Scientist: One methionine on a helix of our target, an SCP2 domain-containing protein from Actinomycetota, touches both chains of the starting antibody Fv.

The target sequence is: MAKYLTQEWLDEVVRLGQSFPERAGTSARMQYRITNMPAGVEDCWFYWVVDNGKLLEAKIGQDPDPDFTMVVSYADNRLVQEGSLDPNAAFMQGKMKVTGSMAKLMALMPLTASPDYKAIQEQIREITEY

The starting Fv is: VH: QVQLLQGGAGLLKPSETLSLTCAVYGGSISDYNWSWIRQPPGKGLEWIGEIKPSGSANYNPSLESRISISVDTSKNQVFLRVRFVTAADTAVYFCSGRYGNDNPYSPYHIWGQGTMVTVSS VL: DIVMTQSPLSLPVTPGEPASISCRSSQSLLDSDGASILVWYLQKPGQAPHLLIYLVRLRFSGVPGRFSGSGSGTDFTLKISRVEVEDVGVYYCMQITLSSATFGQGTKLEIK

The predicted pose of the binder on its target:
Amino acid sequence: MAKYLTQEWLDEVVRLGQSFPERAGTSARMQYRITNMPAGVEDCWFYWVVDNGKLLEAKIGQDPDPDFTMVVSYADNRLVQEGSLDPNAAFMQGKMKVTGSMAKLMALMPLTASPDYKAIQEQIREITEY
Amino acid sequence: QVQLLQGGAGLLKPSETLSLTCAVYGGSISDYNWSWIRQPPGKGLEWIGEIKPSGSANYNPSLESRISISVDTSKNQVFLRVRFVTAADTAVYFCSGRYGNDNPYSPYHIWGQGTMVTVSS
Amino acid sequence: DIVMTQSPLSLPVTPGEPASISCRSSQSLLDSDGASILVWYLQKPGQAPHLLIYLVRLRFSGVPGRFSGSGSGTDFTLKISRVEVEDVGVYYCMQITLSSATFGQGTKLEIK
């Protein structure tokens, strides 16, 4: 079990994400900023590195040169994490705000829609504490 | 869930001013860009224009001189005016909304039921 | 001024079979961020249009998985992998720029 939005949790996500199949051209550096953290804690910054479909790296902090940045509240991102809010619906509703390369975001869609990704998301939920 | 309820004119004479209303329920009018779209009987959809929460509007160039779109935030309503109507303005008129400045890629996804407007020949 | 051209304009289909609708823009829809605001609507008889697909390929909430969008630049396609009777109506593509929006002429899908 790992606490949501900690480095320990991100390490587990990377470990589980290594089972993704290779997907040529599916590469991006994705910055997240989680706002409205519990108890007035400062925004949580973390980033992901996907290389040809494989999750190479996930770290607390700011990437110096992300392809795009996604801003979302703690409450909304938790609903997405828990599977109760569809990510495309969240984007549509303006709950996820994206700046930077839309082309790179769109290139990730086949990965995030895949059965492999959905299976990993289930496993991530099982190991997550809040 | 945001819902739109349309009201206003049915039958007009040439040269009159068409005035339509679109009441917004279940959301703040200032969170959205609002548009009017029309459809002549048996024909396709035609975009009329869009107004942003700031009050800035863009109009279809072919109609621009005759069109105004406005918003009343105190009543949570969107309005369309079309001056000097002719038979060519006969159509079903829809109001529609999309998320405003928070998501510039948001599509029109909120639609009113449509109001039939007939301009006599 | 961007013109959106759909084909075919009439599409008779047997239920259970696939359908494909083409939409072509008179100029590229790519913006500086690499996105295209290309949208697909279905207007069922007697109803307002309702959203199917936006940003070329994103399904709106509640839209069945048999609908998919693809394309880039000036050429876009809506596909229905297995047409159902409920899919009858007129399909419109639409583009949005900073200052305007334009619909295609519509494609009437009907059961033969």
């Amino acid at each position: 079990m790992a606490k949501y939005l900690t480095q320990e949790w991100l390490d587990e996500v990377v470990r589980l994400g290594q089972s993704f199949p290779e997907r040529a051209g599916t590469s991006a550096r994705m910055q997240y900023r989680i706002t409205n953290m519990p108890a007035g804690v400062e925004d949580c910054w973390f980033y992901w590195v996907v290389d040809n479909g494989k999750l190479l790296e996930a770290k607390i902090g700011q990437d110096p040169d992300p392809d795009f940045t996604m801003v979302v509240s703690y409450a909304d991102n938790r609903l997405v994490q828990e599977g109760s809010l569809d990510p495309n619906a969240a984007f549509m509703q303006g709950k996820m705000k994206v700046t930077g390369s839309m082309a790179k975001l769109m290139a990730l869609m086949p990965l995030t829609a895949s059965p492999d990704y959905k299976a990993i998301q289930e496993q991530i939920r099982e190991i997550t504490e809040y | 869930q945001v819902q739109l309820l349309q009201g206003g004119a049915g039958l007009l004479k040439p040269s009159e001013t068409l005035s339509l209303t679109c009441a917004v329920y279940g959301g703040s009018i200032s969170d959205y860009n609002w548009s009017w779209i029309r459809q002549p009987p048996g024909k396709g959809l035609e975009w009329i224009g869009e107004i942003k929460p700031s009050g800035s509007a863009n109009y279809n160039p072919s109609l621009e001189s005759r069109i105004s779109i406005s918003v009343d935030t105190s009543k949570n309503q969107v309005f369309l005016r079309v001056r000097f109507v002719t038979a060519a303005d006969t159509a079903v008129y829809f109001c529609s909304g999309r998320y405003g400045n928070d998501n510039p890629y948001s599509p029109y996804h909120i639609w009113g039921q449509g109001t039939m407007v007939t301009v006599s020949s | 001024d961007i013109v959106m051209t759909q084909s075919p304009l009439s599409l008779p289909v047997t239920p259970g079979e696939p359908a494909s609708i083409s939409c072509r823009s008179s100029q590229s829809l790519l913006d500086s961020d690499g996105a295209s605001i290309l949208v697909w609507y279905l207007q069922k008889p007697g109803q307002a249009p309702h959203l199917l697909i936006y940003l070329v390929r994103l399904r709106f909430s509640g839209v069945p998985g048999r609908f998919s969008g693809s394309g880039s630049g000036t050429d876009f396609t809506l596909k229905i992998s297995r047409v159902e009777v409920e899919d009858v109506g007129v399909y419109y593509c639409m583009q949005i720029t900073l200052s305007s929006a334009t619909f295609g002429q519509g494609t009437k899908l009907e059961i033969k």

What surrounds that methionine?

Colleague: It is target M92, surrounded by heavy-chain Y99, P107 and H109 and light-chain F60. Numbering runs sequentially along each chain and follows no antibody scheme. Nothing here is measured: every structure and every effect on binding is a model's prediction.

Scientist: What's the binding verdict on R to M at light-chain position 57?

Colleague: Favorable: stronger predicted binding. In CDR-L2, the arginine rests against target M106. Methionine keeps that contact and also reaches target P110. Both partners are nonpolar, so a flexible, uncharged side chain probably suits them better. The mutation is carried forward.

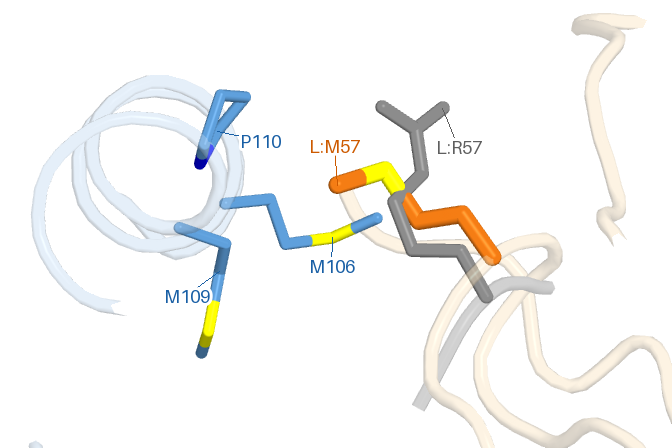
R to M at light-chain position 57, with the old side chain gray, the new one orange, and target M106, M109 and P110 blue. Dashes in these pictures mark polar contacts in a single prediction; a bond that most other predictions lack is treated as absent in the text.

Scientist: How's binding affected by Y to R at heavy-chain position 99, together with A to I at light-chain position 35?

Colleague: Very negatively, in the prediction. The CDR-H3 tyrosine lies against target M92 and Q93, and the CDR-L1 alanine against target M102. The mutant cannot be placed reliably on the target. Added charge beside one methionine or added bulk beside the other could be responsible, but the effects can't be separated. Neither mutation is kept.

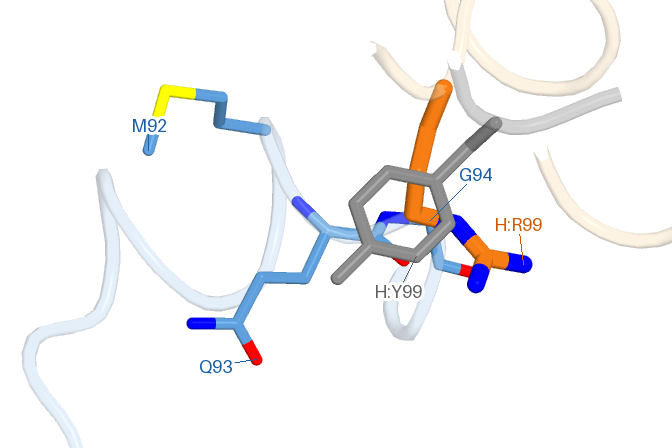
Y to R at heavy-chain position 99, with target M92, Q93 and G94.

Scientist: After L to D at light-chain position 55, does the antibody attach better than before?

Colleague: No, it is predicted to attach far less well. This CDR-L2 leucine touches the ring of target F91, and with aspartate no trustworthy binding arrangement emerges. Burying a carboxylate against a nonpolar ring is likely costly, because it gives up water without gaining a partner. Leucine stays.

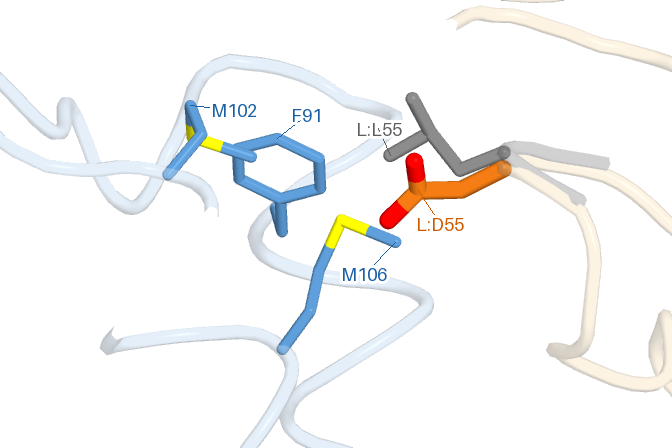
L to D at light-chain position 55, laid onto the earlier design's pose, with target F91, M102 and M106.

Scientist: What's the verdict on D to N at light-chain position 33, plus S to N at light-chain position 36?

Colleague: Favorable: the modelled binding is stronger. Both sit in CDR-L1. In the best design so far, light-chain D33 touches target M102 and shares a backbone-to-backbone hydrogen bond with it. Asparagine keeps these contacts and restores a backbone bond to target A103 seen in the starting design. Position 36 has no lasting target contact before or after. Removing the charge may help the loop settle, but neither mutation can take the credit alone. Both are carried forward.

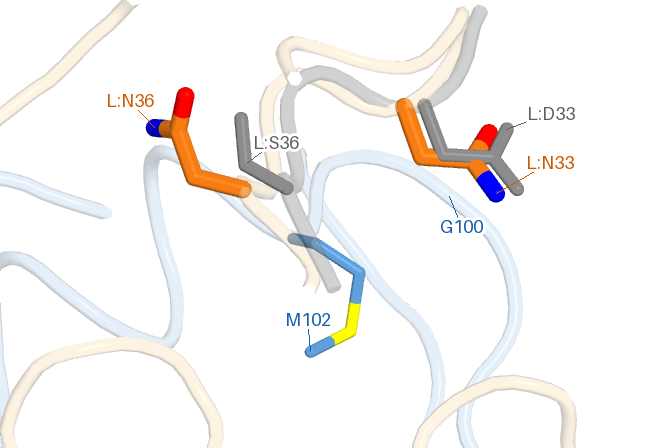
D to N at light-chain position 33 and S to N at light-chain position 36, with target G100 and M102.

Scientist: How's binding affected by F to G at light-chain position 60?

Colleague: Negatively, according to the model. The CDR-L2 phenylalanine leans on target M92, whereas glycine makes no consistent contact. Losing the ring presumably uncovers part of the methionine, and glycine may also loosen the loop. Phenylalanine stays.

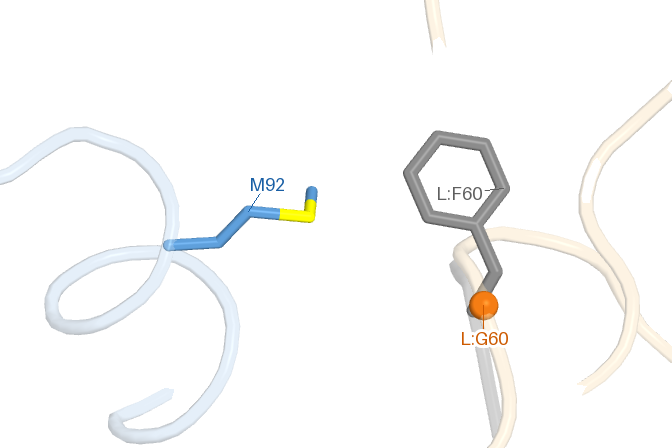
F to G at light-chain position 60, with target M92.

Scientist: Does the antibody attach better with Y to N at light-chain position 54 and L to F at light-chain position 55?

Colleague: No, it is expected to attach much less well. The tyrosine, a framework residue, hydrogen-bonds to the backbone of target N88 and touches M92, while the leucine now meets target F91 and M106. The mutant's placement is too uncertain to read contacts from. A lost ring at 54, crowding at 55, or both could explain it. The pair is dropped.

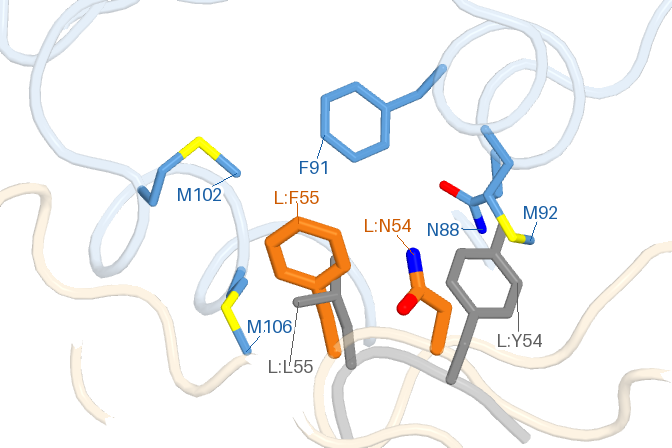
Y to N at light-chain position 54 and L to F at light-chain position 55, with target N88, F91, M92, M102 and M106.

Scientist: What's the verdict on Y to V at light-chain position 54 alone?

Colleague: Unfavorable: far weaker predicted binding, again without a dependable structure of the complex. Valine is nonpolar, but it cannot make the tyrosine's hydrogen bond to target N88 and is probably too short to cover M92. This mutant doesn't tell us which loss matters more, and it is set aside.

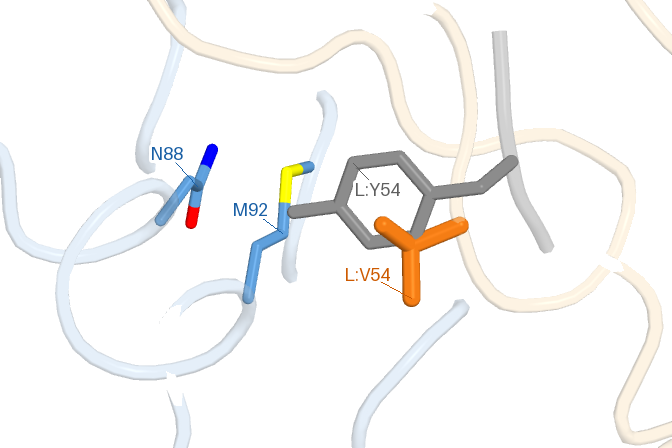
Y to V at light-chain position 54, with target N88 and M92.

Scientist: How's binding affected by Y to L at heavy-chain position 105?

Colleague: Negatively, and the computed drop is large. This CDR-H3 tyrosine sits against target F91 and M102, and so does leucine, so the contacts alone don't explain it. A broad, flat ring may fit there more closely than a branched chain. Tyrosine stays.

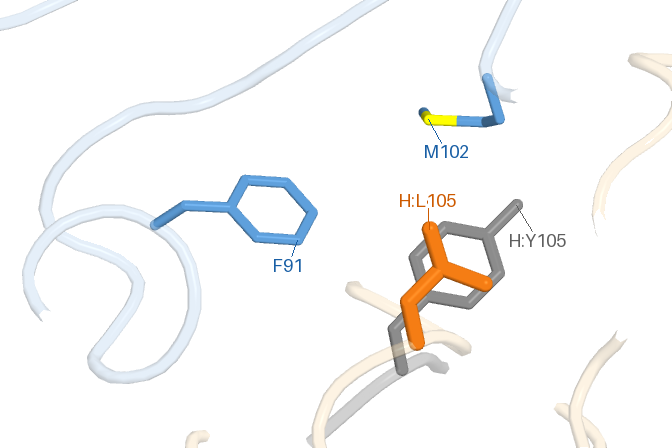
Y to L at heavy-chain position 105, with target F91 and M102.

Scientist: And after Y to T at heavy-chain position 105, does it attach better?

Colleague: No, it attaches far less well in the model. Threonine only grazes target F91 and loses M102, probably because it is too short. Together with the leucine mutant, that suggests the position needs a large aromatic side chain. Tyrosine again stays.

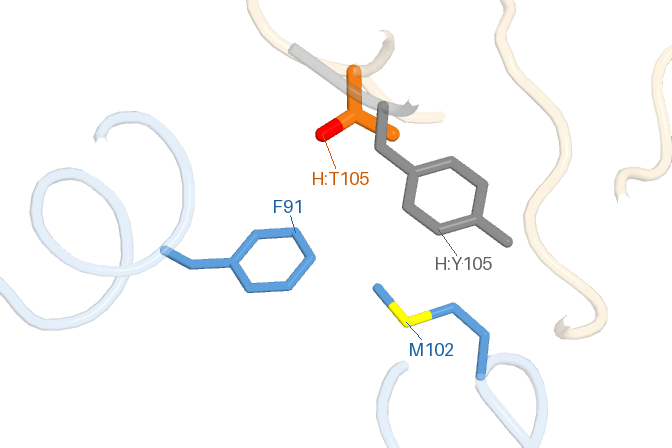
Y to T at heavy-chain position 105, with target F91 and M102.

Scientist: What's the verdict on Y to F at light-chain position 54?

Colleague: Favorable: much stronger predicted binding. Removing the hydroxyl gives up the hydrogen bond to target N88, but the ring now nestles against N88, F91 and M92. Nearby, light-chain L58 gains contact with target N88 and M106, and light-chain R59 gains a backbone hydrogen bond to N88. Since the valine and asparagine mutants both lack the ring, I infer that the ring is what matters, and that the hydroxyl may hold the neighboring loop away from the target. This mutation joins the best design so far.

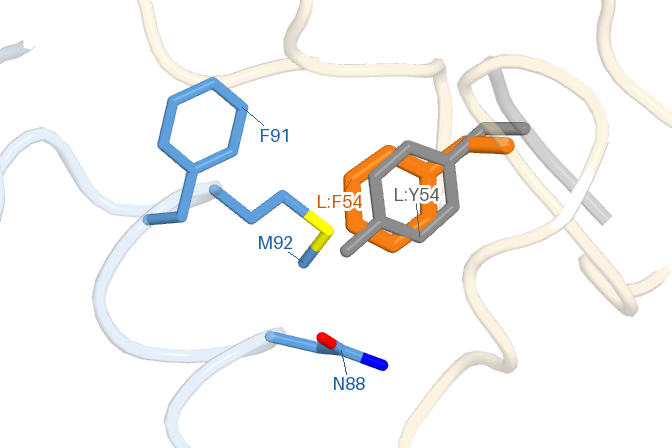
Y to F at light-chain position 54, with target N88, F91 and M92.

Scientist: How's binding affected by S to D at light-chain position 99?

Colleague: It isn't, really, as far as the prediction goes. Neither residue at this CDR-L3 position keeps in touch with the target, so the new charge probably stays in water. The mutation isn't kept.

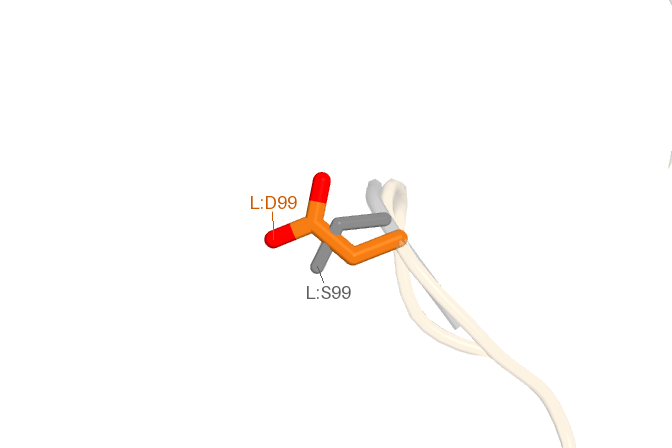
S to D at light-chain position 99, with no target residue close enough to be drawn.

Scientist: Does it attach better after S to W at heavy-chain position 106?

Colleague: No, the predicted attachment is far weaker. This CDR-H3 serine hydrogen-bonds to the backbone of target M92. With tryptophan, the model finds no convincing way to seat the antibody. Such a bulky ring likely breaks the bond and crowds a tight space. Serine stays.

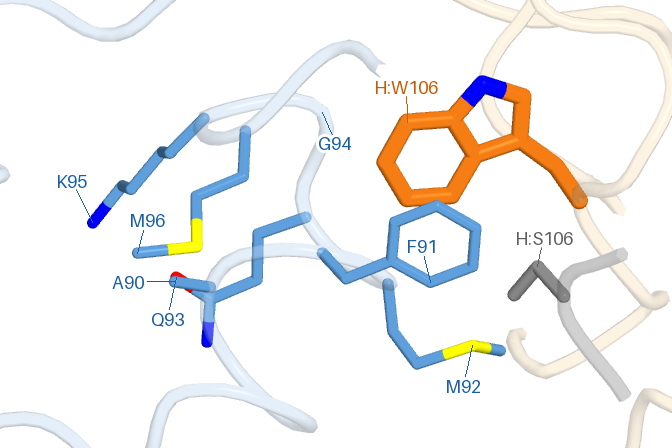
S to W at heavy-chain position 106, with the target stretch from A90 to M96, including M92.

Scientist: What's the verdict on L to D at light-chain position 55, now in the best design so far?

Colleague: Unfavorable: far weaker computed binding. This time the contacts can be read. Leucine touches target F91 and M106, while aspartate retains only M106, and light-chain M57 loses its own contact with M106. The mutation fares badly in both backgrounds, which suggests that this nonpolar patch tolerates a carboxylate poorly. Leucine is retained.

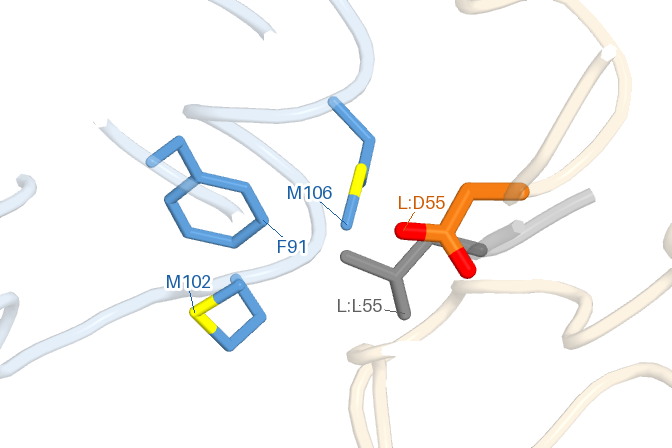
L to D at light-chain position 55, with target F91, M102 and M106.

Scientist: How's binding affected by P to N at heavy-chain position 53, with S to D at light-chain position 99?

Colleague: No real change is predicted. These CDR-H2 and CDR-L3 positions make no persistent target contact before or after, which probably explains it. Neither mutation is carried forward.

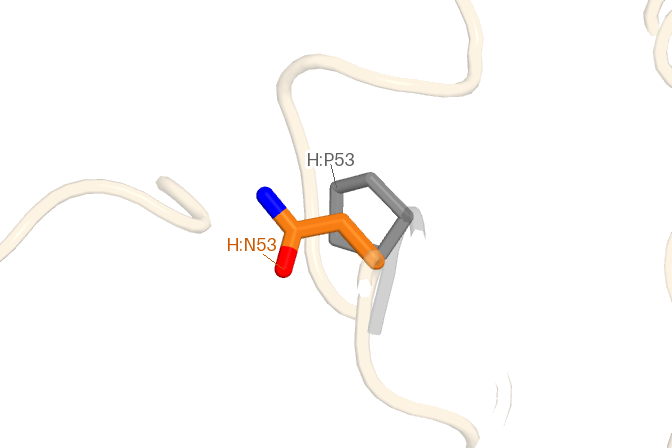
P to N at heavy-chain position 53, with no target residue close enough to be drawn.

Scientist: Which design is best overall?

Colleague: The one with four light-chain mutations: D to N at position 33, S to N at 36, Y to F at 54 and R to M at 57. It is predicted to bind far better than the start, and its interface is modelled with confidence.

Its sequence is: VH: QVQLLQGGAGLLKPSETLSLTCAVYGGSISDYNWSWIRQPPGKGLEWIGEIKPSGSANYNPSLESRISISVDTSKNQVFLRVRFVTAADTAVYFCSGRYGNDNPYSPYHIWGQGTMVTVSS VL: DIVMTQSPLSLPVTPGEPASISCRSSQSLLDSNGANILVWYLQKPGQAPHLLIFLVMLRFSGVPGRFSGSGSGTDFTLKISRVEVEDVGVYYCMQITLSSATFGQGTKLEIK

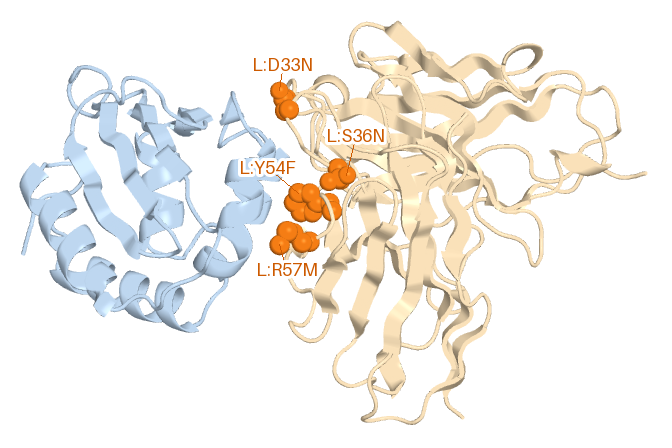
The whole final complex, with the target pale blue, the antibody pale orange, and side chains that differ from the start as orange spheres.

Scientist: So what does this target want from a binder?

Colleague: The predictions favor nonpolar cover for its helical patch of F91, M92, M102, M106 and M109. On the light chain, that means phenylalanines at 54 and 60 around target M92, leucine at 55 against F91 and M106, and methionine at 57 with leucine at 58 along M106 and M109. On the heavy chain, they favor tyrosine at 105 against target F91 and M102, while heavy-chain Y99, P107 and H109 enclose target M92.

The hydrogen bonds in the favored design involve backbone atoms. Heavy-chain N103 and the small S106 bond to target F91 and M92 respectively, light-chain N33 to target M102 and A103, and light-chain R59 to target N88.

The predictions argue against aspartate at light-chain 55, a bulky ring at heavy-chain 106, and losing the aromatic ring at heavy-chain 105 or light-chain 54 or 60. At light-chain 54, they prefer a plain, well-packed ring even at the cost of a side-chain hydrogen bond.